# Side-chain substitutions in a minibinder against FliW

Target, the flagellar assembly factor FliW from Paludibaculum: MQAIQTAYFGEVSFPEASVIRFERGLPGFEHETAFVSISREDCAPLIFLQSLATPKLCFVTMSVLPLCAGYQIDMQPDELSALRLPADCKPGIGSEFACLAIISVGEDGPPTANLMAPLVIHVPGSRAVQIIQADPAYQLRHPIGGPACS

Starting binder, 94 residues: MSLKERVSKKAIKEAKKAKKKLKKAKTEKEKKKIMRKYVKKRLKKNKGDAIKLMEEIGVVFSEEDRITLITLMFQRMQGSVNDEYNKKLDEKVN

Predicted starting complex, target first:
Amino acid sequence: MQAIQTAYFGEVSFPEASVIRFERGLPGFEHETAFVSISREDCAPLIFLQSLATPKLCFVTMSVLPLCAGYQIDMQPDELSALRLPADCKPGIGSEFACLAIISVGEDGPPTANLMAPLVIHVPGSRAVQIIQADPAYQLRHPIGGPACS
Amino acid sequence: MSLKERVSKKAIKEAKKAKKKLKKAKTEKEKKKIMRKYVKKRLKKNKGDAIKLMEEIGVVFSEEDRITLITLMFQRMQGSVNDEYNKKLDEKVN
């Protein structure tokens, strides 16, 4: 068991095997390579990805599926390589792959989910990558509480 | 022991005042402004308990409003770290 301090949750303990590694980092934060997921019943359906290194850095996310039931992961070979998977792998959302959208709130309007650049987690490998989807139906700031994407 | 039993009487009075404003609000836009303002006010006092306290005194939030308020809390607690990430993401996706 390992423990870290977090800005919102205080001290959080977790098994080392539960650490999710972004081995190639995130845009502008390439040294942020290790996160843990945190869920709370009073915060459902949100999933918090807490940085191990930076107590103030925690991404508020949720699964893409409630927002877009037919969401399809379409990963490029270099994105698959970031998960240490073969270039011909066809990931599908399920027990082995989670697909999370980062949630944002602006000055007004509904909260938005980034469906264009989701976080894909390969659960058995405990590795993740932020991918970029080419399908224009997957918006960078998809309004939550509006129509599902088509 | 509930959160409302552990916080100051002043904090309970402020939460009840916010609840009254919500009941008097005539539009969803006005309700959302009141909710955001109350959350920000609690955060200025280094308290992340606004949503839980409002629920304990009987305010019911829609799922959209809960997502909004929780996300707002995290963005405010993260400060410039969140702004920097969003700037870099926008640059990457054009």

The site spans FliW strands and loops. The binder's helix 4 lies along a largely hydrophobic surface that includes target Y8, F9, L46, F48 and V60, while helix 5 reaches target F29, F59 and M116. All structures and binding effects here are computed estimates that only experiments could confirm.

Each candidate is made from, and compared with, the reference, meaning the best design so far. Residues belong to the binder unless marked as the target's.

## 1. What does S2T+R66K+T68A do?

This candidate ranks higher than the starting design and becomes the reference. On helix 4, A68 rests against target P111, whereas T68 met target V105, which L72 now touches. K66 keeps arginine's hydrogen bond to the target D42 backbone, and loop position 2 makes no lasting contact in either form. The smaller alanine may let the helix settle differently, but no substitution can be credited individually.

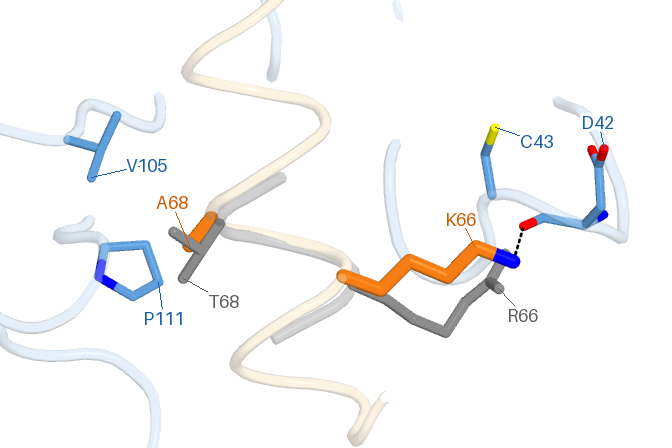
T68A and R66K near target D42, C43, V105 and P111, with old side chains gray, new ones orange and target residues blue. Dashes in these pictures mark polar contacts in a single prediction; the text counts only contacts that most of the models share.

## 2. How does Q78V fare?

Q78V is predicted to destabilize the complex greatly. From helix 4, glutamine hydrogen-bonds to the backbone of target C58, a strand residue. Valine is shorter, has no polar group and only grazes target K56. The lost reach and hydrogen bond probably contribute to the drop, and Q78 stays.

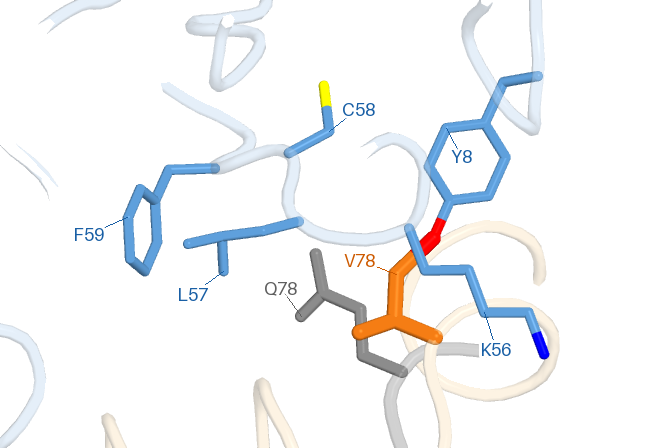
Q78V with target Y8, K56, L57, C58 and F59.

## 3. What follows from R36K+I70Y+V81W?

The combination ranks lower and is set aside. On helix 4, Y70 reaches target Y8 but gives up isoleucine's contact with target F48. On helix 5, W81 spreads beyond target F29 to target T54, K56 and L57. Position 36, on helix 2, moves its backbone hydrogen bond from target G109 to target E107. Touching more of the target does not ensure a better fit, though the responsible substitution is unclear.

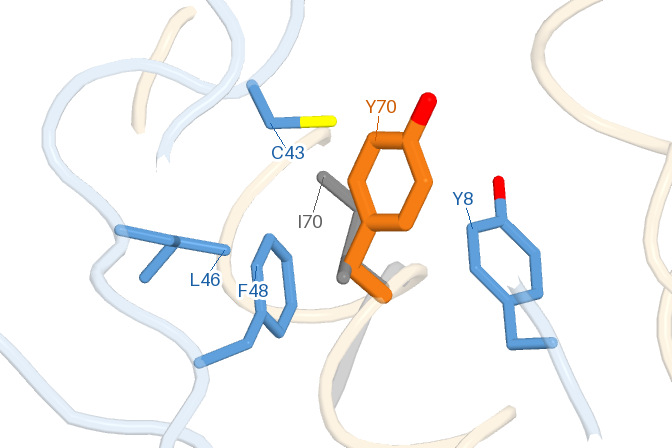
I70Y with target Y8, C43, L46 and F48.

## 4. How does the complex respond to F74L?

The substitution is predicted to weaken binding. F74, on helix 4, sits among target Y8, F9, F48, C58 and V60. Leucine keeps these neighbors except target F9. It is still hydrophobic, but likely fills this aromatic pocket less completely than a flat ring does, so F74 remains.

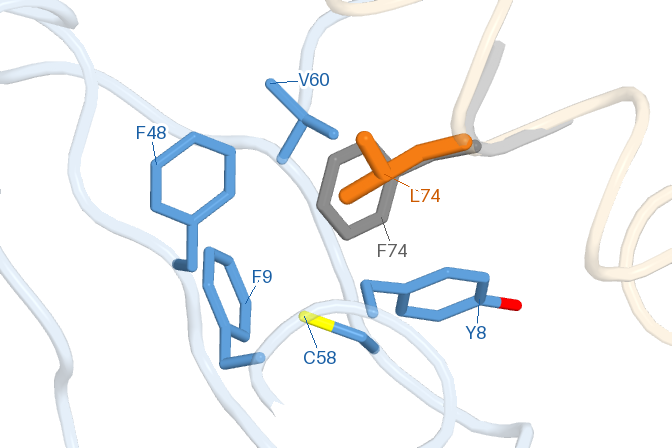
F74L with target Y8, F9, F48, C58 and V60.

## 5. What comes of E64K+Q75E+V81I?

This candidate ranks below the reference and is dropped. Each position keeps its partner: K64 lies against target P111, E75 hydrogen-bonds to the target V105 backbone, and I81 meets target F29. Elsewhere, R36 loses its bond to the target G109 backbone. That loss or the altered charges on helix 4 could matter, but the contacts offer no clear explanation.

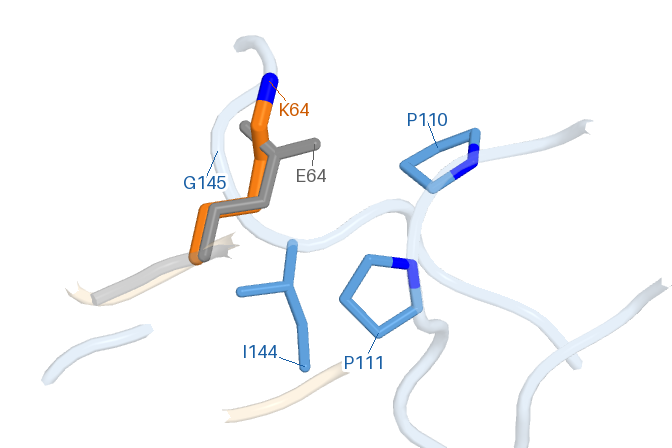
E64K with target P110, P111, I144 and G145.

## 6. What is the effect of Q75F?

Predicted binding is weaker with Q75F, so it is not kept. The ring lies against target S104 and V105 but cannot reproduce glutamine's hydrogen bond to the target V105 backbone. A salt bridge appears between K40 and target E107, apparently without compensating. This loop's backbone seems to favor a polar partner.

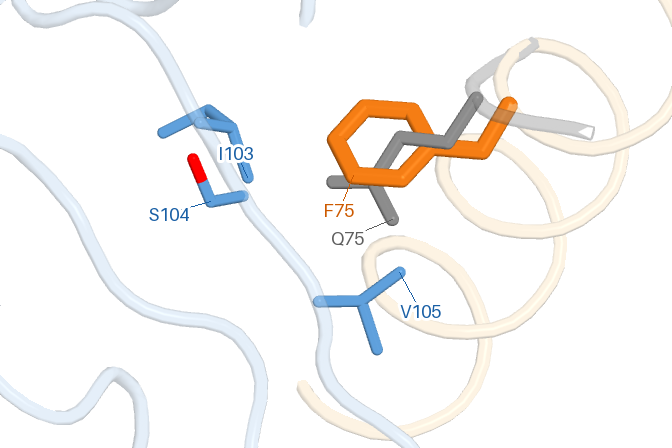
Q75F with target I103, S104 and V105.

## 7. What does E28W do?

E28W is predicted to stabilize the complex and joins the reference. Glutamate on helix 2 has no persistent partner, whereas tryptophan covers target G109, P110 and P111 and hydrogen-bonds to the target G109 backbone. Its broad ring suits proline surfaces and carries an NH donor, which plausibly explains the gain.

The surrounding contacts shift too. K32 engages target V105 and G106, and L3 meets target D42. R36 releases target G109, while E64 and I67 leave target P111.

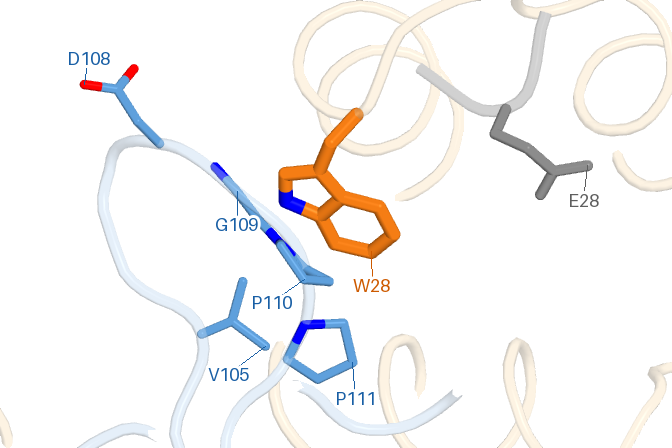
E28W with target V105 and D108 to P111, with the old binder laid onto the new pose.

## 8. How does E64I fare?

The ranking is essentially unchanged, and E64 is retained. On helix 4, isoleucine keeps glutamate's contact with target G145 and adds target P111, which I67 also regains. With W28 already against that proline, further hydrophobic contact may have little to offer.

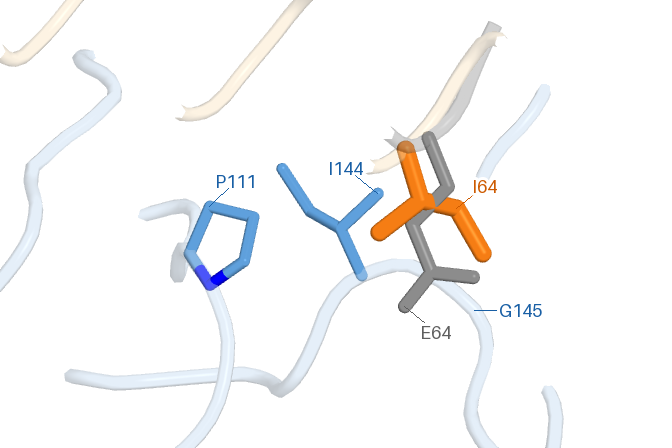
E64I with target P111, I144 and G145.

## 9. What follows from K32T+M54W+K66G?

This candidate ranks far lower and is discarded. T32 only brushes the target loop where lysine hydrogen-bonded to the G106 and E107 backbones. G66 loses the bonds to the target D42 and A44 backbones and the contact with target C43, and glycine also tends to loosen helices.

On helix 3, W54 keeps methionine's partners and adds target F48, but neighboring E55 loses its salt bridge to target R40. Any of these changes could contribute.

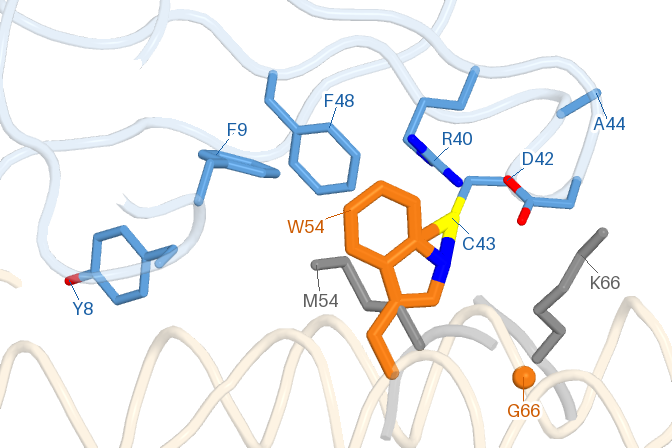
M54W and K66G with target F9, R40, D42, C43, A44 and F48.

## 10. How does the complex respond to K66R?

Restoring arginine leaves predicted binding about the same, and K66 stays. Both long, positive side chains hydrogen-bond to the target D42 and A44 backbones and lie against target C43. Their equivalence hints that the first candidate's gain came from its other substitutions, although the surrounding design has since changed.

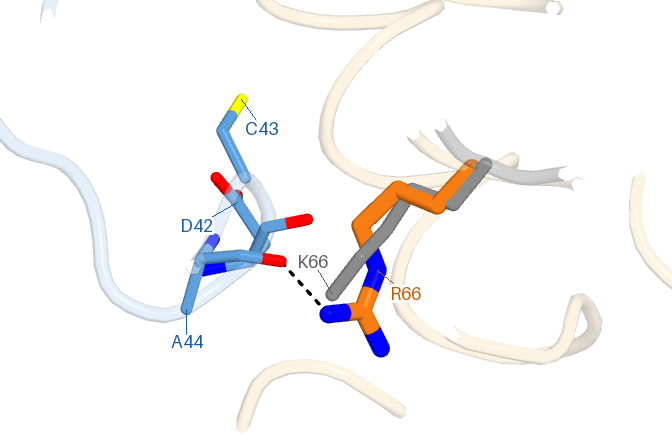
K66R with target D42, C43 and A44.

## 11. What comes of L89M?

L89M is predicted to strengthen binding and is carried forward. On helix 5, leucine touches target L140, while methionine instead reaches target P27 and A117. Nearby, V81 gains target L57, N82 hydrogen-bonds to target S104, and E84 replaces Y85 against target F29. The flexible, unbranched side chain may help the whole helix seat better.

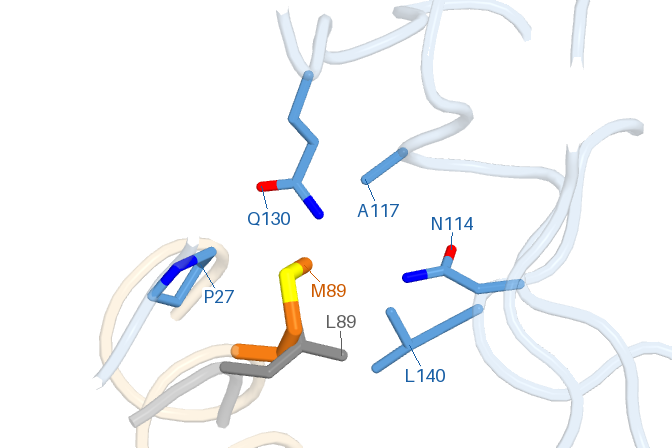
L89M with target P27, N114, A117, Q130 and L140.

## 12. What is the effect of V93E?

This substitution is predicted to impair binding, so V93 remains. Near the end of helix 5, glutamate keeps valine's contact with target M116 and adds target L140, but places a charge beside hydrophobic side chains, which is probably costly. Farther along the helix, N82 loses its bond to target S104, E84 leaves target F29, and Y85 leaves target F59.

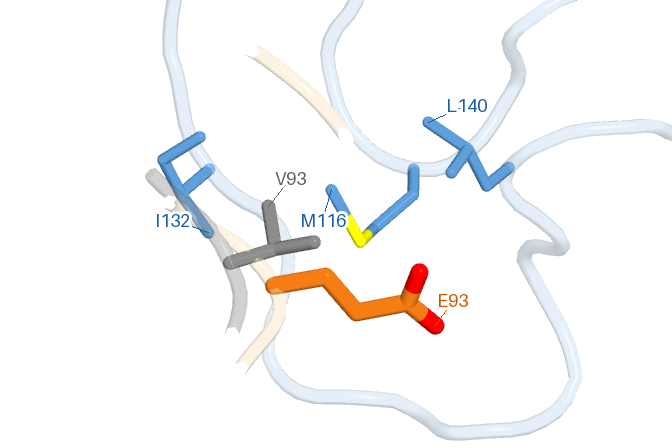
V93E with target M116, I132 and L140.

## 13. What does E64T+F74W+Q78F do?

The candidate ranks lower and is not adopted. W74 meets the same pocket residues as phenylalanine, and T64 makes fuller contact with target P111, I144 and G145. F78 stays against target Y8 and reaches target K56, but forfeits the hydrogen bond to the target C58 backbone. Valine lost that bond too, making it a likely factor, although crowding by W74 cannot be excluded.

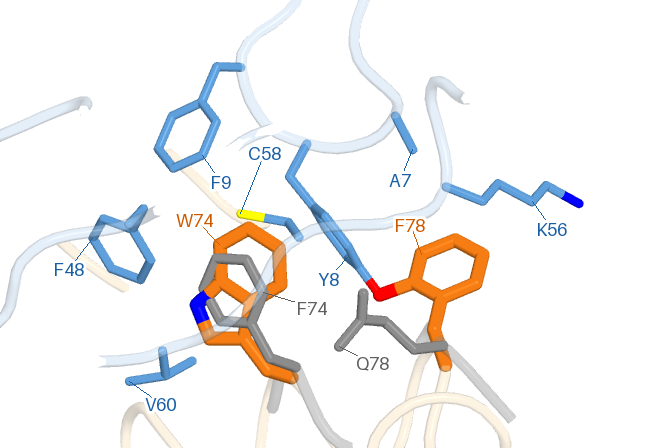
F74W and Q78F with target Y8, F9, F48, K56, C58 and V60.

## 14. How does E63V fare?

E63V makes no appreciable difference to the ranking, and the reference stands. Glutamate on helix 4 leans on target P45, which the shorter valine hardly reaches. That contact appears to contribute little.

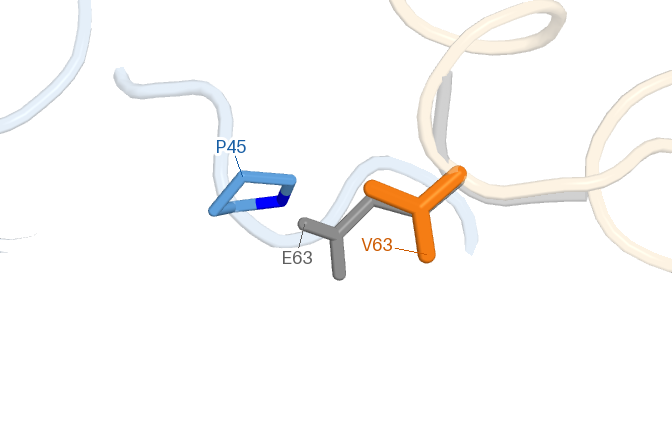
E63V with target P45.

## 15. What follows from K66L?

The candidate is predicted to bind about as tightly as the reference, which keeps K66. Leucine retains the contact with target C43 but loses the hydrogen bonds to the target D42 and A44 backbones. Those bonds therefore seem dispensable, at least when a sizable side chain still covers target C43. Lysine, arginine and leucine all do this, whereas glycine cannot.

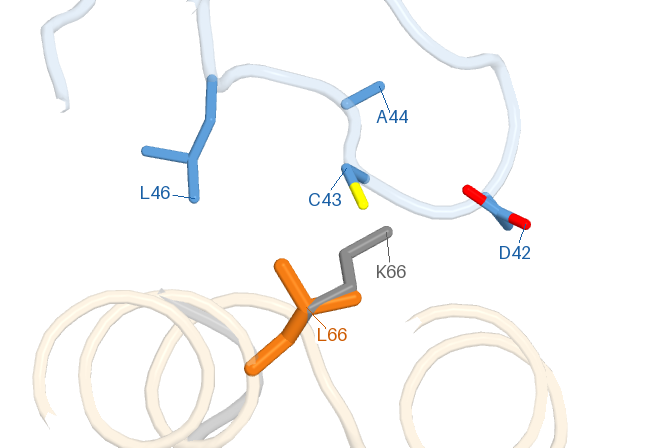
K66L with target D42, C43, A44 and L46.

## 16. What comes of E55I+I67L+Q75L?

The combination is predicted to bind far more weakly and is rejected. I55 loses the salt bridge to target R40, though it also removes a negative charge near target D42. L67 trades target P45 for target P111. L75 touches target V105 without bonding to its backbone, as F75 did. Contacts also vanish between M54 and target F48, E63 and target P45, and K66 and target C43. The disruption is widespread and cannot be assigned to one substitution.

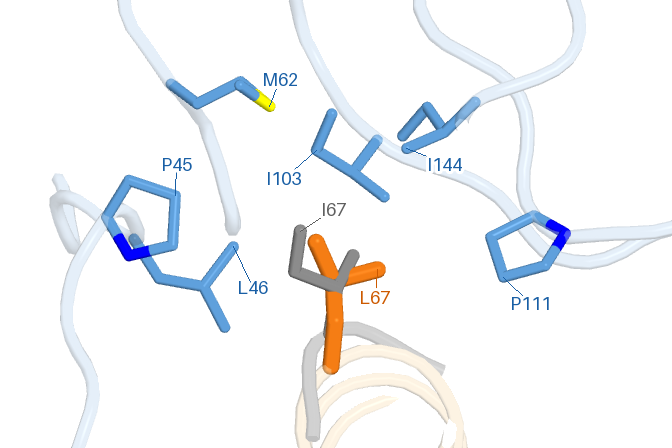
I67L with target P45, L46, M62, I103, P111 and I144.

## The best design

The best design carries S2T+E28W+R66K+T68A+L89M. It ranks far higher than the start, and its interface is predicted with confidence.

Final sequence: MTLKERVSKKAIKEAKKAKKKLKKAKTWKEKKKIMRKYVKKRLKKNKGDAIKLMEEIGVVFSEEDKIALITLMFQRMQGSVNDEYNKKMDEKVN

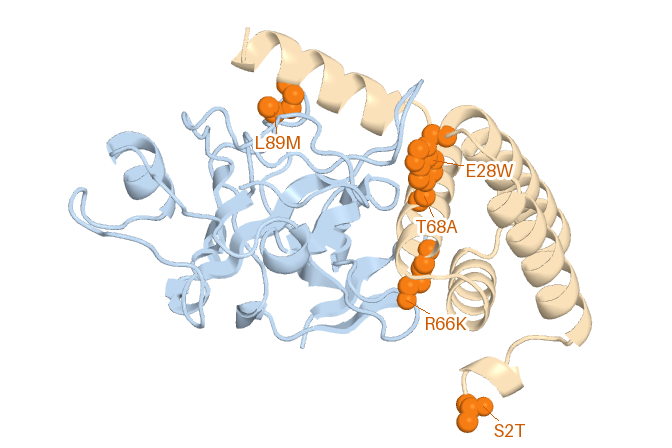
The whole final complex, with the target pale blue, the binder pale orange and side chains that differ from the start as orange spheres.

## What FliW wants from a binder

The predictions favor a hydrophobic center on helix 4, with phenylalanine at 74 in the pocket around target Y8, F9 and F48. I67 and I70 extend this surface across target L46, though neither is varied alone. Glutamines at 75 and 78 are favored beside it, probably because they reach the backbones of target V105 and C58.

On the flanks, the predictions favor tryptophan at 28 over the target's G109 to P111 loop, methionine at 89 toward target P27 and A117, and nonpolar valine at 93 against target M116. Support for A68, K32 and the salt bridge from E55 to target R40 is less direct, since it comes from combined substitutions.

Positions 63 and 64 tolerate valine and isoleucine, respectively, and position 66 accepts lysine, arginine or leucine. The predictions argue against shrinking F74, making either glutamine hydrophobic, or putting a negative charge at 93. Added bulk or contact is not enough in itself: the favored side chains match both the shape and the polarity of the surface they meet.